The target was a bacterial (2Fe-2S)-binding protein: MPLLDVEGFGTIDADDGTRLVNAVRATGADIGHRCGGQAKCTTCRVTFSEGEPGPMTRAEYDKLAQTNALGDYRLACQIRVDRPMTVTPLMLAEEMGWDNPGPEPAADVEPEAQWHEREALASEE

The starting binder was a nanobody: EVQLVESGGGLVQTGDSLRLSCAASGSVISGNLVAWFRQAPGKQRELVARVGHNDKLFYADFAKVRFTISRDTAKQTVYLQMSSLRPEDTAVYYCAVFIGDDLYWGQGTQVTVSS

The site centred on target residues Thr88 to Gly97. The binder's Arg50, in CDR2, formed a salt bridge with target Glu95 and a hydrogen bond to the backbone of Pro89, while binder Leu33, Phe37, Leu47, His53, Phe58 and Phe98 packed along the same stretch. CDR3 also reached two target arginines, Arg34 and Arg45. Numbering runs sequentially along each chain, without an antibody scheme. All structures and binding outcomes here were computer predictions, not measurements.

## Candidate 1: positions 33 and 101

Changing binder leucine 33 to glycine and aspartate 101 to tyrosine decreased predicted affinity relative to the start, which remained the incumbent, or best design so far. Glycine gave up the CDR1 leucine's packing against target Glu95 and Met96. In CDR3, tyrosine traded a salt bridge with target Arg34 for a hydrogen bond, lay against Arg34, Thr43 and Trp98, and made a backbone hydrogen bond to target Arg45. The lost packing, the lost charge or both could have been responsible.

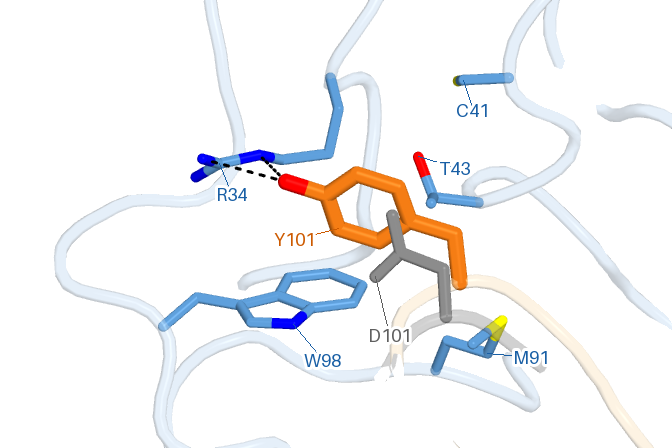
Aspartate 101 to tyrosine, with the old side chain gray, the new one orange and target residues, including Arg34, Thr43 and Trp98, blue. Dashes in these pictures mark polar contacts in a single prediction; a bond that most other predictions lack is treated as absent in the text.

## Candidate 2: position 54

The edit of asparagine 54 to threonine brought a large decrease in predicted affinity. This CDR2 asparagine had only grazed target Glu94 and Glu95, yet the variant could not be placed reliably on the target. Such light contacts did not explain the loss, though asparagine may have supported the loop's shape.

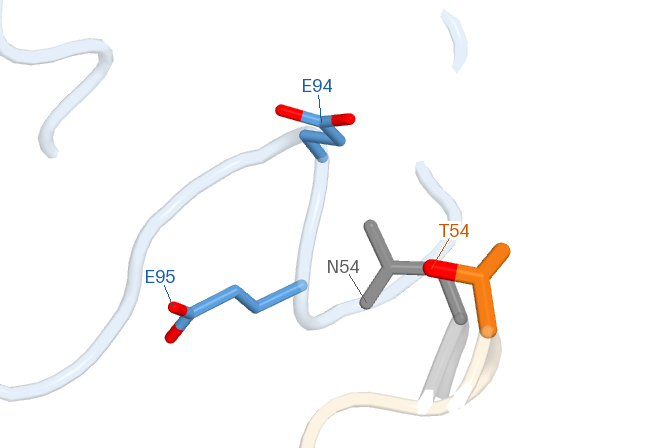
Asparagine 54 to threonine, beside target Glu94 and Glu95.

## Candidate 3: position 103

With leucine 103 changed to arginine, predicted affinity decreased sharply. The CDR3 leucine had sat just within reach of target Arg45, so the edit plausibly brought two positive charges together. No dependable pose emerged to confirm that repulsion.

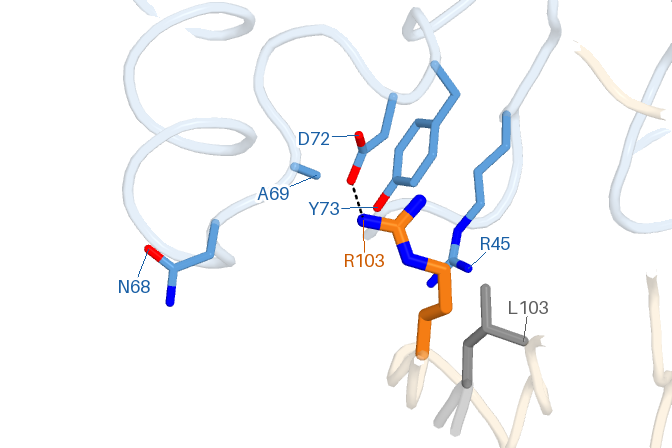
Leucine 103 to arginine, near target Arg45, Asp72 and Tyr73.

## Candidate 4: positions 54 and 103

Combining asparagine 54 to glutamine with leucine 103 to tryptophan greatly decreased predicted affinity. Both original residues had made marginal contacts, the first with target Glu94 and Glu95 and the second with target Arg45. Both replacements were larger, but the binding arrangement became uncertain and neither could be blamed alone.

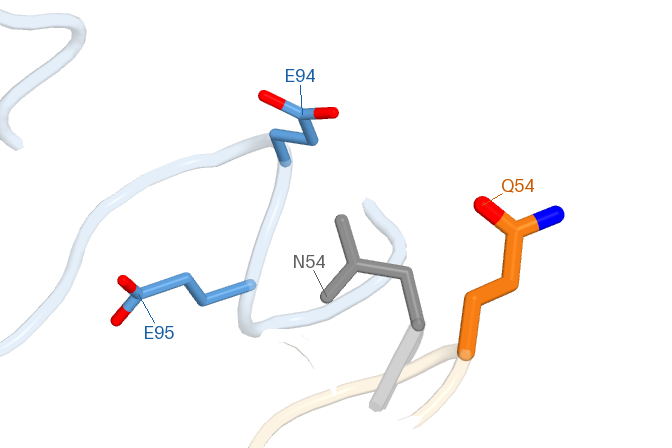
Asparagine 54 to glutamine, overlaid on the earlier design's pose near target Glu94 and Glu95.

## Candidate 5: positions 53 and 101

Editing histidine 53 to arginine and aspartate 101 to glutamate increased predicted affinity, and both edits passed into the new incumbent. In CDR2, Arg53 kept the backbone-to-backbone hydrogen bond with target Glu95 and the packing against Met96. It lost contact with Gly97 but added a hydrogen bond to the Met96 backbone.

Glu101, one methylene longer than aspartate, gave up the salt bridge with target Arg34, instead resting against target Thr43 and making a backbone hydrogen bond to target Arg45. The longer side chains may have fitted better, though their contributions could not be separated.

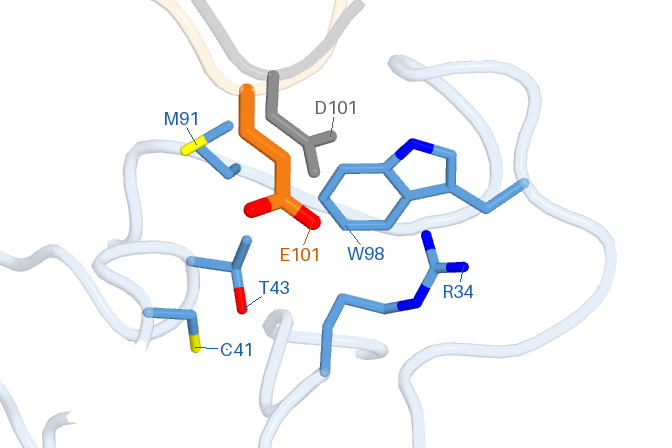
Aspartate 101 to glutamate, among target Arg34, Thr43 and Trp98.

## Candidate 6: positions 50 and 58

Arginine 50 to glycine, together with phenylalanine 58 to isoleucine, decreased predicted affinity far below the new incumbent's. Glycine removed the side chain that had held target Glu95 and Pro89, while isoleucine replaced a CDR2 ring lying against target Glu7, Gly8 and Thr88. Two sets of contacts were disturbed at once, and no convincing complex was obtained.

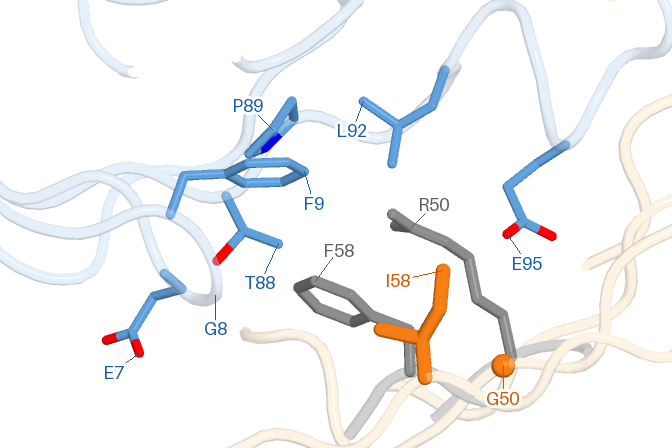
Arginine 50 to glycine and phenylalanine 58 to isoleucine, with target Glu7, Gly8, Thr88, Pro89 and Glu95.

## Candidate 7: positions 52 and 58

Pairing glycine 52 to aspartate with phenylalanine 58 to isoleucine caused a steep decrease in predicted affinity. Gly52 in CDR2 had skimmed target Glu95, so aspartate may have added unwelcome bulk and like charge. Losing the ring at 58 could equally have mattered, and the pose was too uncertain to decide.

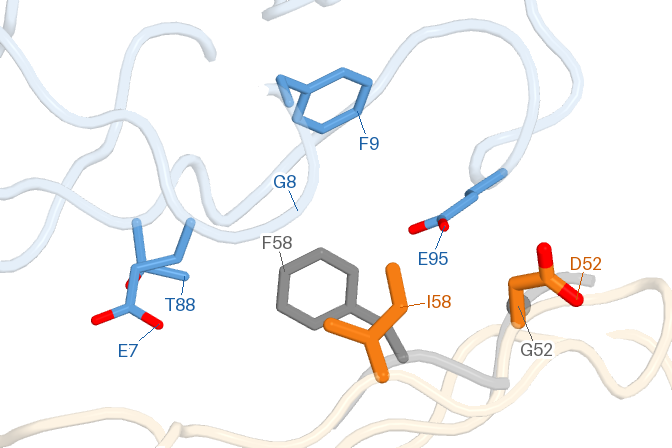
Glycine 52 to aspartate and phenylalanine 58 to isoleucine, with target Glu7, Thr88 and Glu95.

## Candidate 8: position 103

Changing leucine 103 to aspartate increased predicted affinity, and Asp103 joined Arg53 and Glu101 in the incumbent. A glancing contact with target Arg45 became a salt bridge. Elsewhere, binder Glu101 gained packing and a salt bridge with target Arg34, while binder Arg53 lost its hydrogen bond to the target's Met96 backbone. Two CDR3 acids now faced two target arginines, suggesting that charge complementarity drove the gain. That reading also fitted the result with arginine at 103.

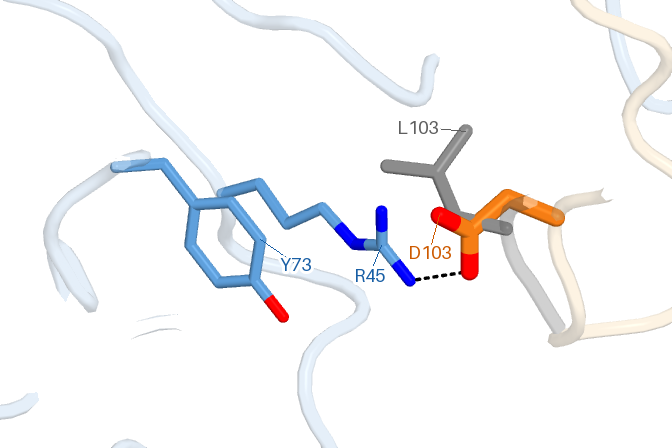
Leucine 103 to aspartate, beside target Arg45 and Tyr73.

## Candidate 9: position 50

On its own, arginine 50 to valine decreased predicted affinity by a wide margin and left the binder's placement unresolved. Short, nonpolar valine could supply neither the salt bridge to target Glu95 nor the hydrogen bond to the Pro89 backbone, which probably accounted for the loss.

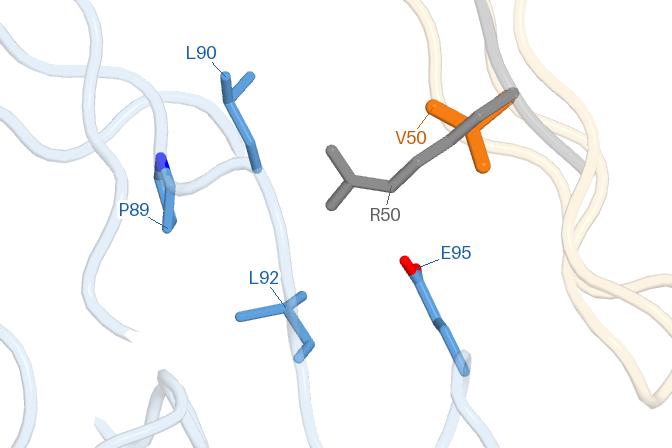
Arginine 50 to valine, overlaid on the earlier design's pose near target Pro89, Leu92 and Glu95.

## Candidate 10: position 58

After the edit of phenylalanine 58 to tyrosine, predicted affinity decreased greatly. The ring that had rested against target Glu7, Gly8 and Thr88 gained only a hydroxyl, yet no trustworthy pose remained. That spot may have lacked the room or a hydrogen-bond partner for an extra polar group.

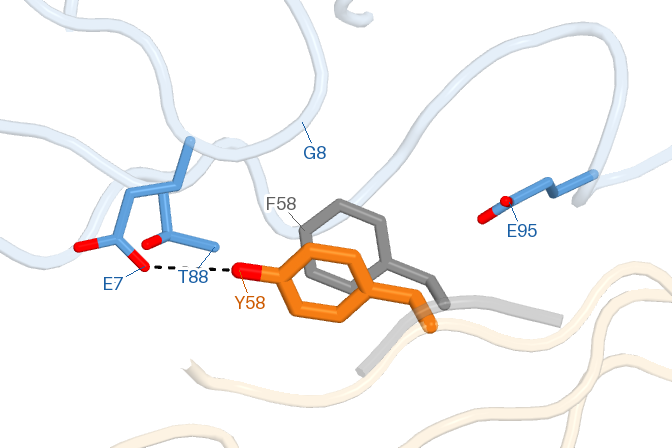
Phenylalanine 58 to tyrosine, near target Glu7, Gly8 and Thr88.

## Candidate 11: positions 52 and 54

Glycine 52 to serine plus asparagine 54 to tyrosine produced a large decrease in predicted affinity. In the incumbent, Gly52 lightly touched target Glu95 and Asn54 lay against target Glu94. Enlarging them may have crowded or reshaped CDR2, but the variant had no reliable pose and neither edit was isolated.

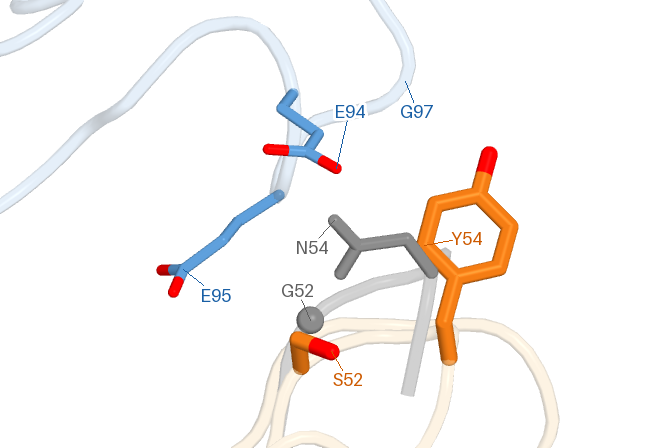
Glycine 52 to serine and asparagine 54 to tyrosine, with target Glu94, Glu95 and Gly97.

## Candidate 12: position 101

Changing glutamate 101 to threonine sharply decreased predicted affinity. Threonine still touched target Thr43 but lost both the packing and the salt bridge with Arg34, suggesting that length, charge or both mattered. Further away, binder Gln44 lost a hydrogen bond to the backbone of target Gly71, and binder Asn54 no longer packed against target Glu94.

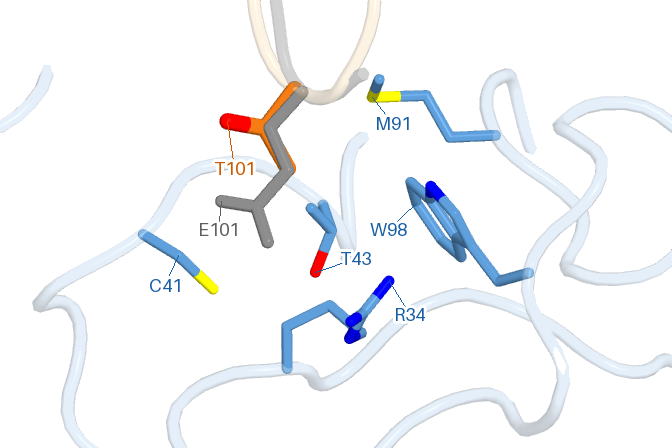
Glutamate 101 to threonine, near target Arg34, Thr43 and Trp98.

## Candidate 13: position 50

With arginine 50 edited to tyrosine, predicted affinity decreased steeply and the complex was poorly defined. Tyrosine offered bulk and a hydrogen-bonding group but no positive charge for target Glu95. Alongside the valine result, this suggested that the site needed arginine's particular charge and reach.

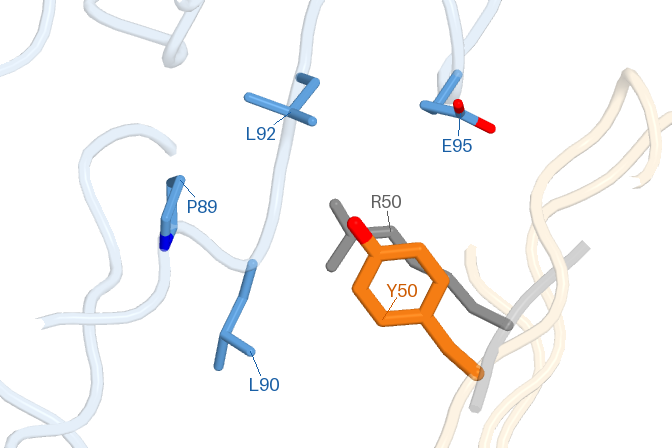
Arginine 50 to tyrosine, with target Pro89, Leu90, Leu92 and Glu95.

## Candidate 14: position 103

Aspartate 103 to valine gave a large decrease in predicted affinity. Valine packed against target Arg45 but could not pair with its charge. The salt bridge from binder Glu101 to target Arg34 also went, as did two framework links, from Gln44 to target Gly71 and from the binder's own Arg45 to target Asp72. Binder Arg53 regained its hydrogen bond to target Met96, evidently too little to compensate.

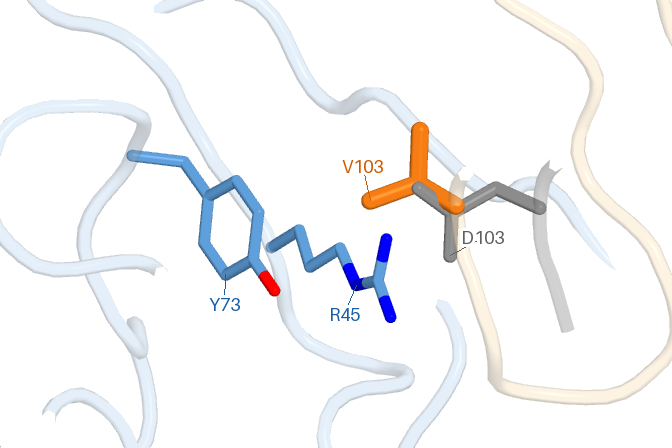
Aspartate 103 to valine, beside target Arg45 and Tyr73.

## Candidate 15: position 54

Editing asparagine 54 to histidine decreased predicted affinity to far below the incumbent's. Asparagine had leaned against target Glu94, whereas the histidine variant could not be positioned with confidence. One contact hardly explained so much, which again hinted at a role in loop conformation.

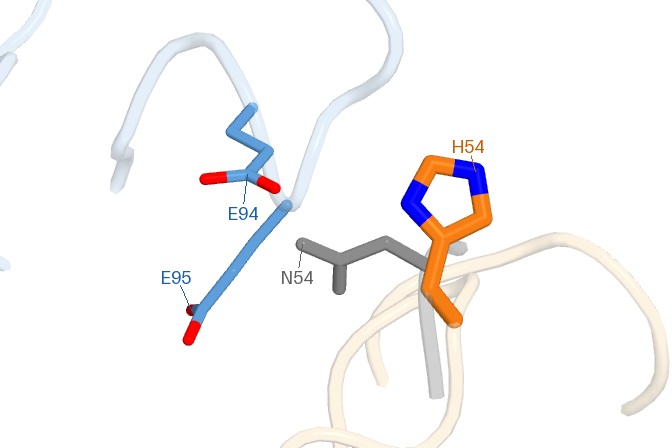
Asparagine 54 to histidine, next to target Glu94 and Glu95.

## Candidate 16: position 101

The change from glutamate 101 to asparagine greatly decreased predicted affinity and left no clear binding arrangement. Glutamate had touched target Thr43 and paired with Arg34. Like threonine, asparagine was shorter and neutral, so polarity alone appeared insufficient beside this basic patch.

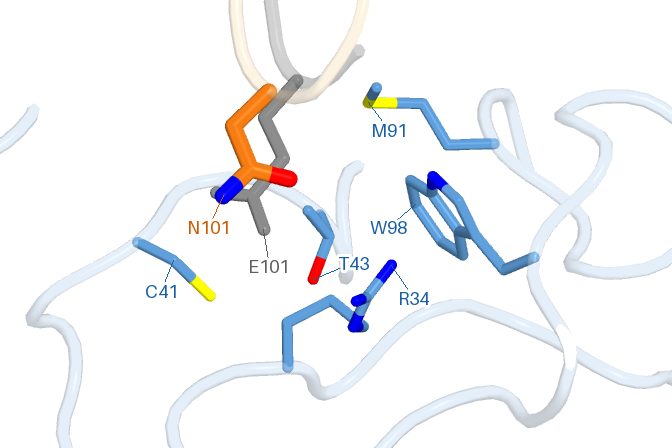
Glutamate 101 to asparagine, among target Arg34, Thr43 and Trp98.

## Candidate 17: position 98

With phenylalanine 98 changed to tyrosine, predicted affinity increased, and the edit was kept. The CDR3 ring packed against target Met91 and Met96 both before and after, a common pairing of aromatics with methionine. The hydroxyl made no identified new bond, and binder Glu101 lost its packing and salt bridge with target Arg34, so the contacts did not explain the gain.

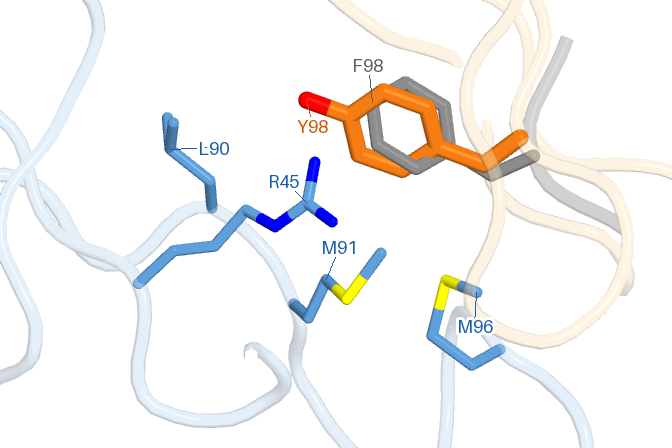
Phenylalanine 98 to tyrosine, with target Arg45, Leu90, Met91 and Met96.

## The resulting design and what the target favored

Candidate 17 was the best overall. It carried Arg53, Tyr98, Glu101 and Asp103, and its predicted affinity was far above the start's, with a confidently modelled interface.

Its sequence was: EVQLVESGGGLVQTGDSLRLSCAASGSVISGNLVAWFRQAPGKQRELVARVGRNDKLFYADFAKVRFTISRDTAKQTVYLQMSSLRPEDTAVYYCAVYIGEDDYWGQGTQVTVSS

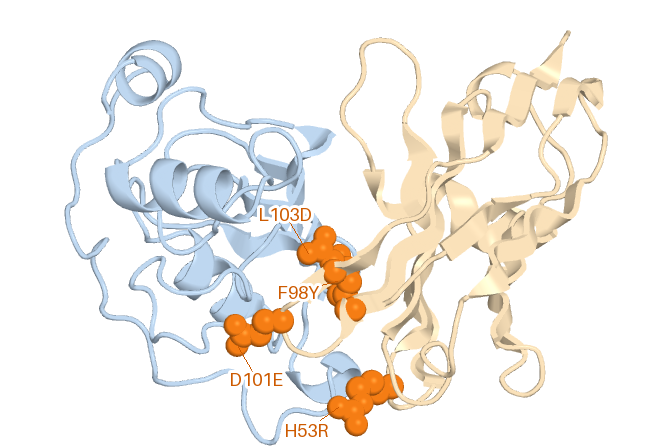
The whole final complex, with the target pale blue, the binder pale orange and the side chains that differ from the start as orange spheres.

The predictions favored a binder that matched the target's charges locally. In CDR2, that meant arginine at 50, holding target Glu95 and the Pro89 backbone. In CDR3, it meant aspartate at 103 against target Arg45 and glutamate at 101 near target Thr43, although the latter's salt bridge to Arg34 came and went among the incumbents. Arginine at 53 was favored only as part of a pair of edits.

For packing, the predictions preferred tyrosine at 98 against the target's methionines but phenylalanine at 58, so the same added hydroxyl had opposite effects. Binder Leu33 covered target Glu95 and Met96, and the untested framework residues Phe37 and Leu47 covered target Leu90.

The changes to avoid, by these predictions, were replacing binder Arg50 or Phe58, removing the acid at 101 or 103, and altering Asn54 despite its modest contact. Binder Leu33 and Gly52 also seemed best left alone, though each was only edited alongside another residue.